# Reading the interface between a nanobody and an AhpD-family protein

The target, an alkylhydroperoxidase-like protein from Actinomycetes: MPRIPLITADQSTAEQRDLLEQTRRQLGRVPNLYAALAAGPAALRGYLALRDALAAGALDARLREQLALLVAHENGCEYCLAAHTLRGRRMGMSDEELAGVRQACAAEAHPHAVLRVARQVIRSGGRLTDDQLAEARENGMTDGELAETVAHVALNILSNYYNHLARPDLDFPSAPAVPDADDRPADAPERSARHQRNGSLNWREGATVALADGYHLTDGTGEAVSRLSDVRVAFEGGFAHVAVPGVDAVQVVSAPAVQVVVLRA

The starting nanobody: QWQLVESGGGLVQAGGSLRLSCTASGFTFSAFAMGWYRQTAGNEREWVAFIESNGGPKYADSVKGRFTISRDNAKNTVYLQMNSLKPEDTAVYYCATLNIFADDFYDYWGQGTPVTVSS

Here is the predicted structure of the unmutated complex.
């Protein structure tokens, strides 16, 4: 039973609605935890900004999930454990691997080092000995990865603690992993220089693109405009690529800059 | 409304090849890692391959060296090239998106495409 009401489109301020709609476009739905966190729009915005920045970082998706699972284990967050165990399985982690992650162990040296650093950060408040730091570096952790590891710990503590406070209902199947990891089997799923990748994009012709306030594109005469008609548009990686007929340059805008794109049927 | 549509399954002789496709709509495809999974009768779905949003692949041990996952973000499509097929590869194959950024995970599955490898 949730202790904080979920923010819905019908019962939301404009700021809350904008954040939840951004989430829906990105994820295809609004997770119950995010709908609860939207009670504090600044908190949700900050969380999403940090999450998005780290998604573009040095640690790959699999390792980020392992970090999330470890933090959930250390915080005793049953919601988070269920979610991250299921996602780990969808990334090909066995039950043995998942149980190892919860003990800060991995088979490969680099992920193992990352998990060990993370657990030390959680338990000590960020205090590594010189020997621990040297060992992490010997196992291939860069200074960037050390910083991101700390950031991931903080990101997951934010979501875990809010889950403890708000206690939202699970919004996925009731067969997630039980916290007893030793008997849960796996039974139960974009920049190398893309110098010419514009040619591989799925271009739509005759589109209209309108930008949000404060953003602009350049038209065929070189003027700054907030709206273009009869242009080519392609979508990739949360970006809209816009090509004005007769202009060699491709202009790229992020999803937050776009108010609307109208495509011909 | 998220949709995933698998295609390319069929009947093939052992040692043969098939290329599976999964076309996505209703979400920002390039932002998500994608996976291929398979299911035989009476068993749970098993992971086959996974591809990061930036194109980094991972494979189950049973298919390494034989299967290749790839993606074409311009076409909102993920592919599974299956070579040197064996009878034990017979299954219904599913693609799925992985909702990597959320603390709760939902399965977005296609309808599946059957693959039969005859001995």
């Amino acid at each position: 039973m949730p202790r904080i009401p979920l923010i819905t489109a019908d019962q939301s301020t404009a700021e809350q609605r904008d954040l939840l709609e951004q989430t829906r476009r990105q994820l295809g739905r609004v997770p119950n935890l995010y709908a609860a966190l939207a009670a504090g729009p600044a908190a949700l915005r900050g969380y999403l900004a940090l999450r998005d920045a780290l998604a573009a970082g040095a640690l790959d998706a699999r390792l980020r999930e392992q970090l999330a699972l470890l933090v959930a284990h250390e915080n005793g967050c049953e919601y988070c454990l269920a979610a991250h165990t299921l996602r780990g399985r969808r990334m090909g982690m066995s039950d043995e691997e998942l149980a190892g992650v919860r003990q800060a162990c991995a088979a490969e040296a680099h992920p193992h080092a990352v998990l060990r650093v993370a657990r030390q950060v959680i338990r000590s408040g960020g205090r590594l000995t010189d020997d621990q730091l040297a060992e992490a570096r010997e196992n291939g952790m860069t200074d960037g990865e050390l910083a991101e590891t700390v950031a991931h710990v903080a990101l997951n503590i934010l979501s875990n603690y809010y889950n403890h406070l708000a206690r939202p209902d699970l919004d996925f199947p009731s067969a997630p992993a039980v916290p007893d990891a030793d008997d849960r089997p796996a039974d139960a799923p974009e920049r190398s220089a893309r110098h010419q990748r514009n040619g591989s994009l799925n271009w739509r012709e005759g589109a209209t693109v309108a930008l949000a306030d404060g953003y602009h594109l350049t038209d065929g005469t070189g003027e700054a405009v907030s709206r273009l008609s009869d242009v080519r548009v392609a979508f990739e990686g949360g970006f809209a690529h816009v090509a004005v007929p007769g202009v060699d340059a491709v202009q790229v805008v992020s999803a937050p800059a776009v108010q609307v794109v109208v495509l011909r049927a | 409304q998220w949709q995933l549509v698998e295609s390319g399954g069929g009947l093939v002789q052992a040692g043969g090849s098939l290329r599976l496709s999964c076309t996505a709509s209703g979400f920002t495809f390039s932002a998500f890692a994608m996976g291929w999974y398979r299911q035989t009768a009476g068993n749970e779905r098993e992971w086959v391959a996974f591809i990061e949003s930036n194109g980094g692949p991972k494979y189950a041990d049973s298919v390494k060296g034989r299967f290749t996952i790839s993606r074409d973000n311009a076409k909102n499509t993920v592919y599974l090239q299956m070579n040197s097929l064996k009878p034990e590869d017979t299954a219904v194959y599913y693609c799925a998106t992985l909702n990597i950024f959320a603390d709760d995970f939902y399965d977005y599955w296609g309808q599946g495409t059957p693959v039969t490898v005859s001995s």

The site includes target residues R25 to Y34, a patch around A61, a helix bearing R87, R90 and M91, and helical S159 and N163. Numbering is sequential along each chain, with no antibody scheme. Every structure and binding outcome here comes from computation, not measurement.

## 1. T28→Q and L98→G

Binder T28 grazes target R25, while L98 in CDR3 rests against target R90 and M91. What follows from T28→Q with L98→G?

Predicted binding is reduced, and no reliable pose emerges. Glycine probably leaves a gap where leucine packs, though either substitution could be responsible.

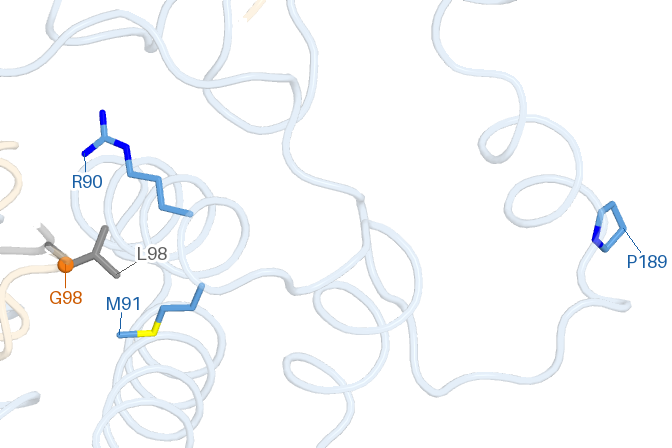
L98→G near target R90 and M91, with the old side chain gray, the new one orange and target residues blue. Only one of the repeated predictions is pictured each time, with dashes for its possible hydrogen bonds; some don't hold up in repeat predictions, and the text doesn't count them.

## 2. F50→W and Y106→M

Binder F50 in CDR2 touches target M91, and Y106 in CDR3 touches target R29 and D171. How do F50→W and Y106→M fare?

The pair is predicted to be harmful. The pose is uncertain, but tryptophan may be too bulky beside target M91.

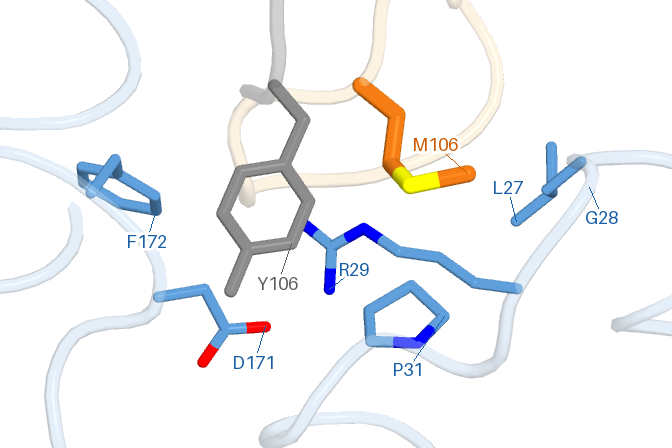
Y106→M with target R29 and D171.

## 3. E52→F and D103→L

Binder E52 hydrogen-bonds to the backbone of target A61, near the like-charged target D60. Binder D103 touches target L33 and hydrogen-bonds to target H84 and S159. What do E52→F and D103→L do?

By the model, this mutant is far less likely to bind, and it has no dependable pose. Neither new side chain can hydrogen-bond, and their shapes may fit too poorly to compensate.

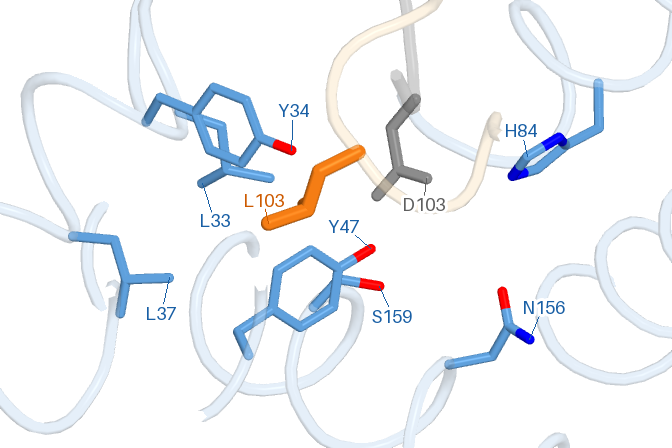
D103→L among target L33, H84 and S159.

## 4. F32→P and F50→N

Binder F32 in CDR1 lies against target Q26 and L27, and F50 against target M91. What happens with F32→P and F50→N?

They are predicted to impair binding, leaving the pose unresolved. Removing both rings plausibly costs nonpolar packing, and proline may distort CDR1.

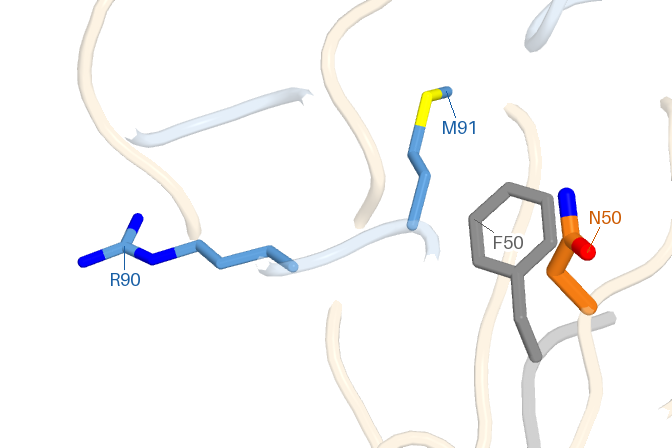
F50→N beside target R90 and M91.

## 5. E52→Y and D103→L

Binder E52 bonds to target A61, and D103 to target H84 and S159. What if D103→L comes with E52→Y?

Predicted binding is again greatly reduced, with no trustworthy pose. Tyrosine's hydroxyl brings no rescue, and the effects of the two positions remain entangled.

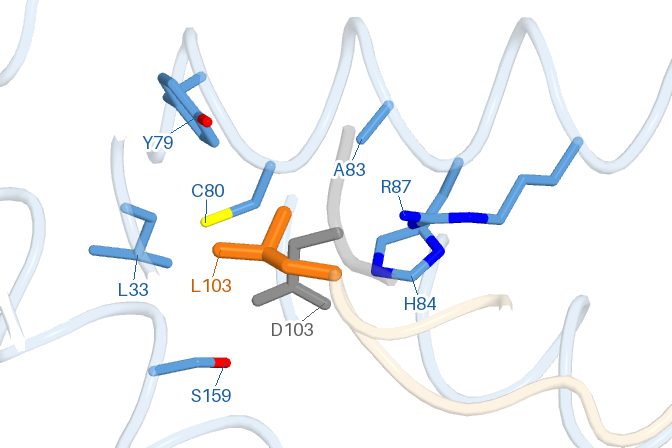
D103→L with target C80, H84 and S159.

## 6. N54→D, K58→D and Y106→F

Binder N54 has no steady partner, K58 touches target R62, and Y106 meets target R29 and D171. How do N54→D, K58→D and Y106→F affect the design?

The trio is predicted to be harmful, so the start remains the best design so far. CDR2 becomes more negative and position 106 loses a hydroxyl, but without a reliable pose the cause is unclear.

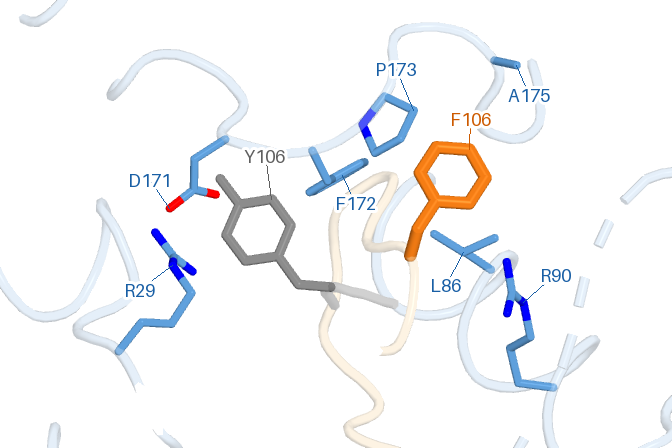
Y106→F, with the mutant laid onto the earlier pose, near target R29 and D171.

## 7. A31→I and A102→D

Binder A31 in CDR1 makes no lasting contact, while the backbone of A102 hydrogen-bonds to target R87. What comes of A31→I with A102→D?

Predicted binding is improved, and both are carried forward. I31 packs against target Q26, whose backbone now bonds to that of binder T28. D102 only brushes target H84 and R87, so the gain may come from CDR1, though neither substitution is tested alone.

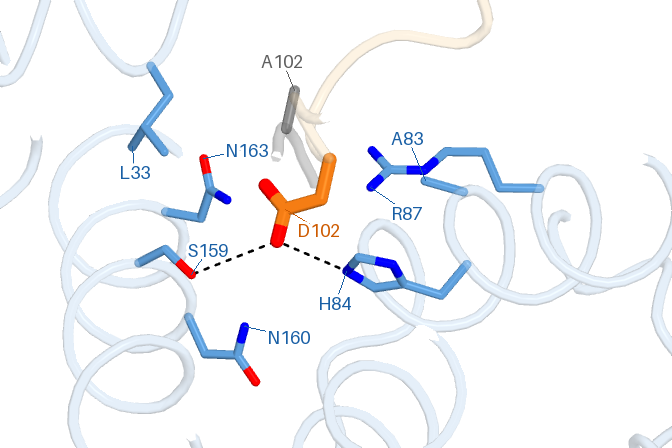
A102→D, with the old binder laid onto the new pose, near target H84 and R87.

## 8. G56→R and D102→I

Binder G56 in CDR2 has no stable contact, and D102 sits at the fringe of target H84 and R87. What is the effect of G56→R and D102→I?

The model finds this mutant more likely to bind, making it the best design so far. In a shifted pose, R56 lies against target D60, whose charge it complements. I102 contacts target L27, P31 and Y34, and its backbone bonds to target R87. Isoleucine probably suits this largely nonpolar patch, although either substitution could supply the gain.

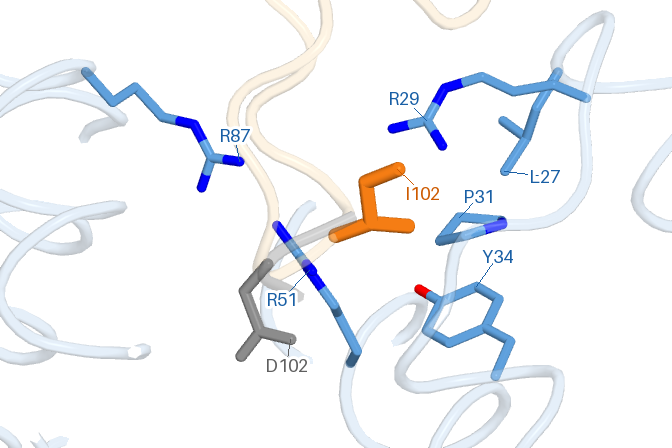
D102→I, with the old binder laid onto the new pose, among target L27, P31 and Y34.

## 9. I100→L, D103→M and Y106→P

Binder I100 now touches target A61, R87 and M91, D103 bonds to target H84 and S159, and Y106 leans on target R29. What do I100→L, D103→M and Y106→P bring?

Together they are predicted to be helpful, and all three are kept. The pose moves, with L100 retaining target M91 and P106 retaining target R29. M103 packs against target C80, S159 and N163 and bonds through its backbone to target R87, while binder I102 gains target L33 and Y47. Flexible methionine may fit better than branched leucine, but the accompanying substitutions differ too.

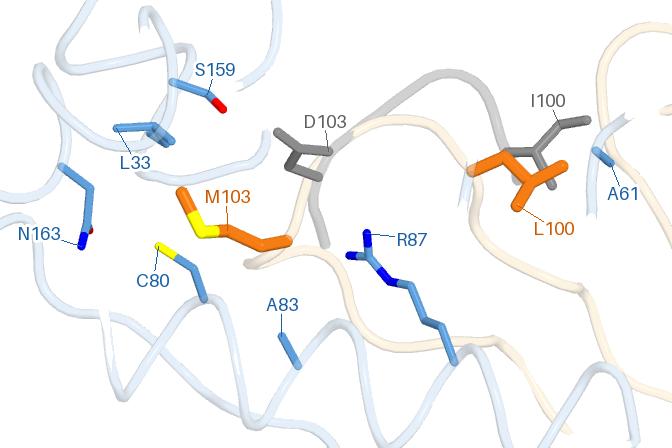
D103→M and I100→L with target A61, C80, S159 and N163.

## 10. N99→I and F101→E

The backbone of binder N99 bonds to target R87. Binder F101 touches target L27 and R51, its backbone bonding to target Y34 and Y47. How do N99→I and F101→E compare?

This mutant is less likely to bind, by the model. I99 keeps the backbone bond, and in an altered pose E101 forms a salt bridge with target R64 and touches target L155. Binder I102 loses target L33 and Y47, suggesting that the new charge pair cannot repay the lost packing.

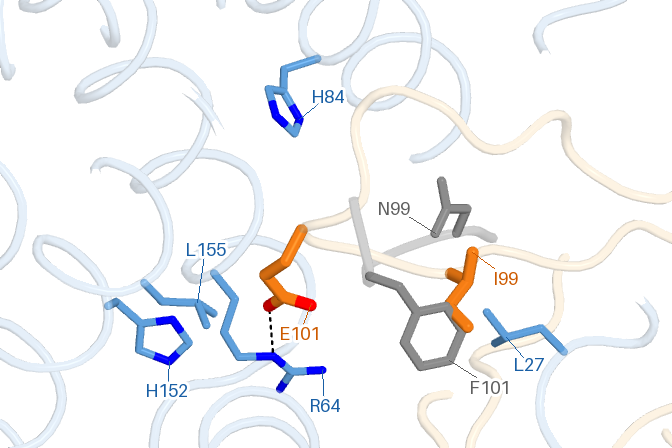
F101→E and N99→I, with the old binder laid onto the new pose, near target L27, R64 and L155.

## 11. N99→V, M103→D and P106→L

Binder N99 bonds to target R87, M103 contacts target C80, S159 and N163, and P106 touches target R29. Where do N99→V, M103→D and P106→L lead?

Predicted binding is reduced. V99 keeps the backbone bond, D103 touches target Y79 and C80 and bonds to target N160, and L106 meets target L27 and R29. However, binder F101 and D104 lose hydrogen bonds to target Y34 and L33 respectively, so CDR3 may be seated less well.

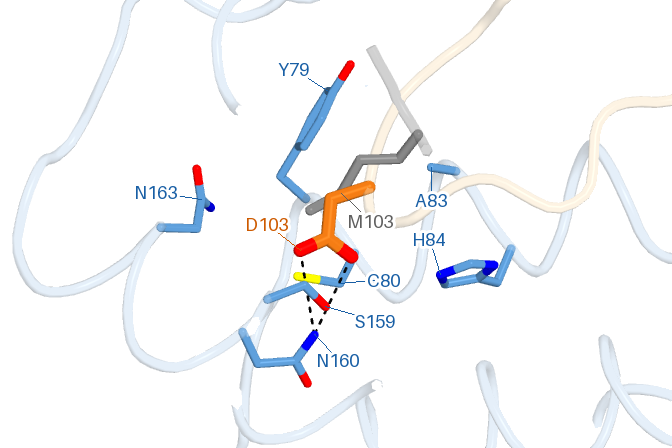
M103→D among target Y79, C80 and N160.

## 12. F32→Y, R56→S and P106→K

Binder F32, R56 and P106 rest on target L27, D60 and R29 respectively. What results from F32→Y, R56→S and P106→K?

They are predicted to impair binding severely. The pose changes: Y32 only skims target Q26 and L27, S56 has no steady partner, and K106 sits near target R29. Binder F27 and T28 also lose their hold on target L27 and Q26. A loosened CDR1 and repulsion between positive charges may both contribute.

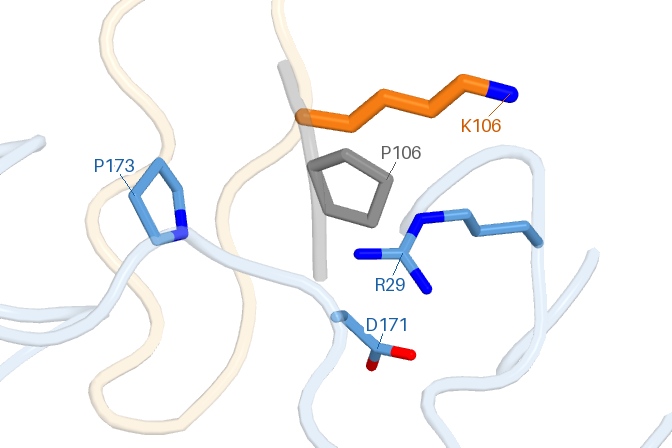
P106→K near target R29 and D171.

## 13. E52→P and I102→R

Binder E52 bonds to the backbone of target A61 and forms a salt bridge with target R64. Binder I102 sits among target P31, L33, Y34 and Y47. What about E52→P with I102→R?

Predicted binding falls sharply, and the model settles on no clear pose. Proline cannot make glutamate's polar contacts, and arginine probably struggles to fit its long, charged side chain into isoleucine's place.

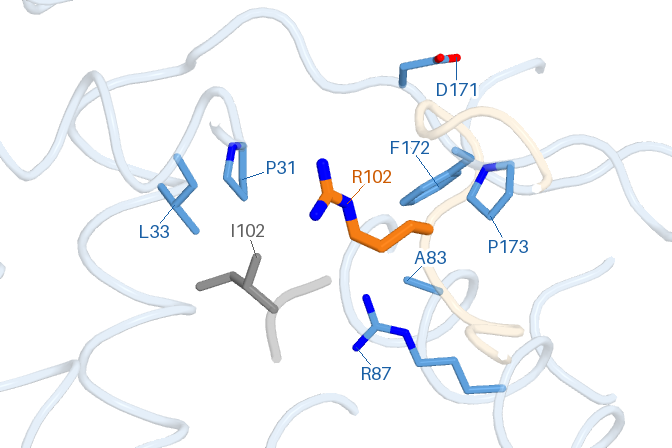
I102→R, with the mutant laid onto the earlier pose, near target P31, L33 and R87.

## 14. L98→Y and P106→K

Binder L98 contacts target R90 and M91, and P106 contacts target R29. How does the design respond to L98→Y and P106→K?

The pair is predicted to be very harmful. Y98 keeps both contacts and adds a bond to the backbone of target R90, but the pose shifts and K106 finds no steady partner. Binder D104 gains a salt bridge with target R29, while F101 loses its bond to target Y47. These mixed changes do not explain so large a drop, though mutant 12 shares the lysine.

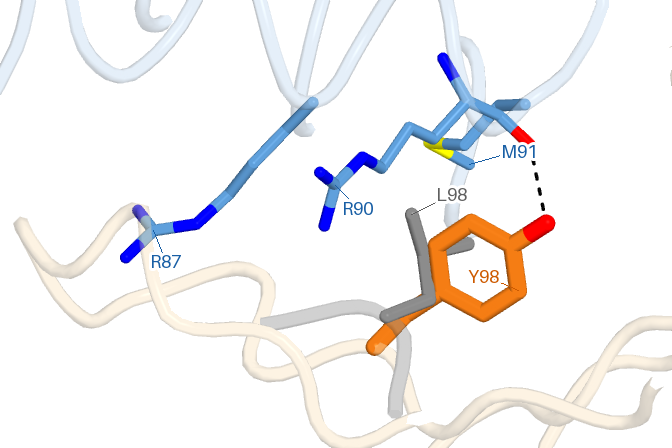
L98→Y beside target R87, R90 and M91.

## 15. F105→M and D107→P

Binder F105 spans target L27, R29 and P31, and D107 forms a salt bridge with target R90. What do F105→M and D107→P change?

By the model, binding becomes less likely. M105 retains only target R29, and P107 touches target R90 without pairing with its charge. Losing the ring, the salt bridge or both is the likely cost.

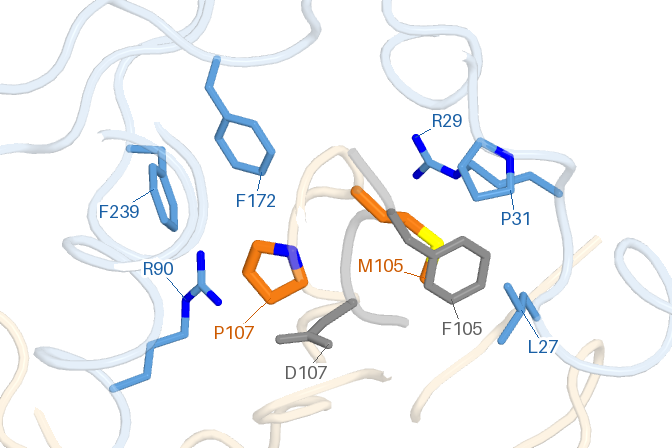
F105→M and D107→P with target L27, R29, P31 and R90.

## What the predictions favor

Mutant 9 is the best overall and is predicted to bind far better than the start. It carries A31→I, G56→R, I100→L, A102→I, D103→M and Y106→P.

Its sequence: QWQLVESGGGLVQAGGSLRLSCTASGFTFSIFAMGWYRQTAGNEREWVAFIESNGRPKYADSVKGRFTISRDNAKNTVYLQMNSLKPEDTAVYYCATLNLFIMDFPDYWGQGTPVTVSS

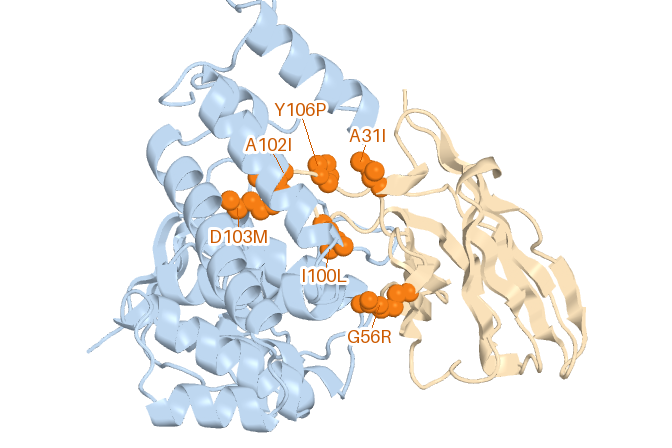
The final complex, with the target pale blue, the binder pale orange and side chains that differ from the start as orange spheres.

The predictions favor a largely nonpolar CDR3: leucines at 98 and 100 against target M91, phenylalanines at 101 and 105 against target L27, isoleucine at 102 among target P31, L33, Y34 and Y47, and methionine at 103 by target C80. The binder backbone at 99, 102 and 103 hydrogen-bonds to target R87.

Around this core, they favor acidic binder residues at 52 and 107 for target R64 and R90, arginine at 56 by target D60, and nonpolar side chains at 31, 32 and 50 for target Q26, L27 and M91. Framework residues Y37, W47 and W109 add aromatic packing around target R90.

They disfavor lysine at binder position 106, glycine or tyrosine at 98, glutamate at 101, arginine at 102, leucine at 103, and aromatics or proline at 52. Because every mutant combines substitutions, each single-position preference remains an inference.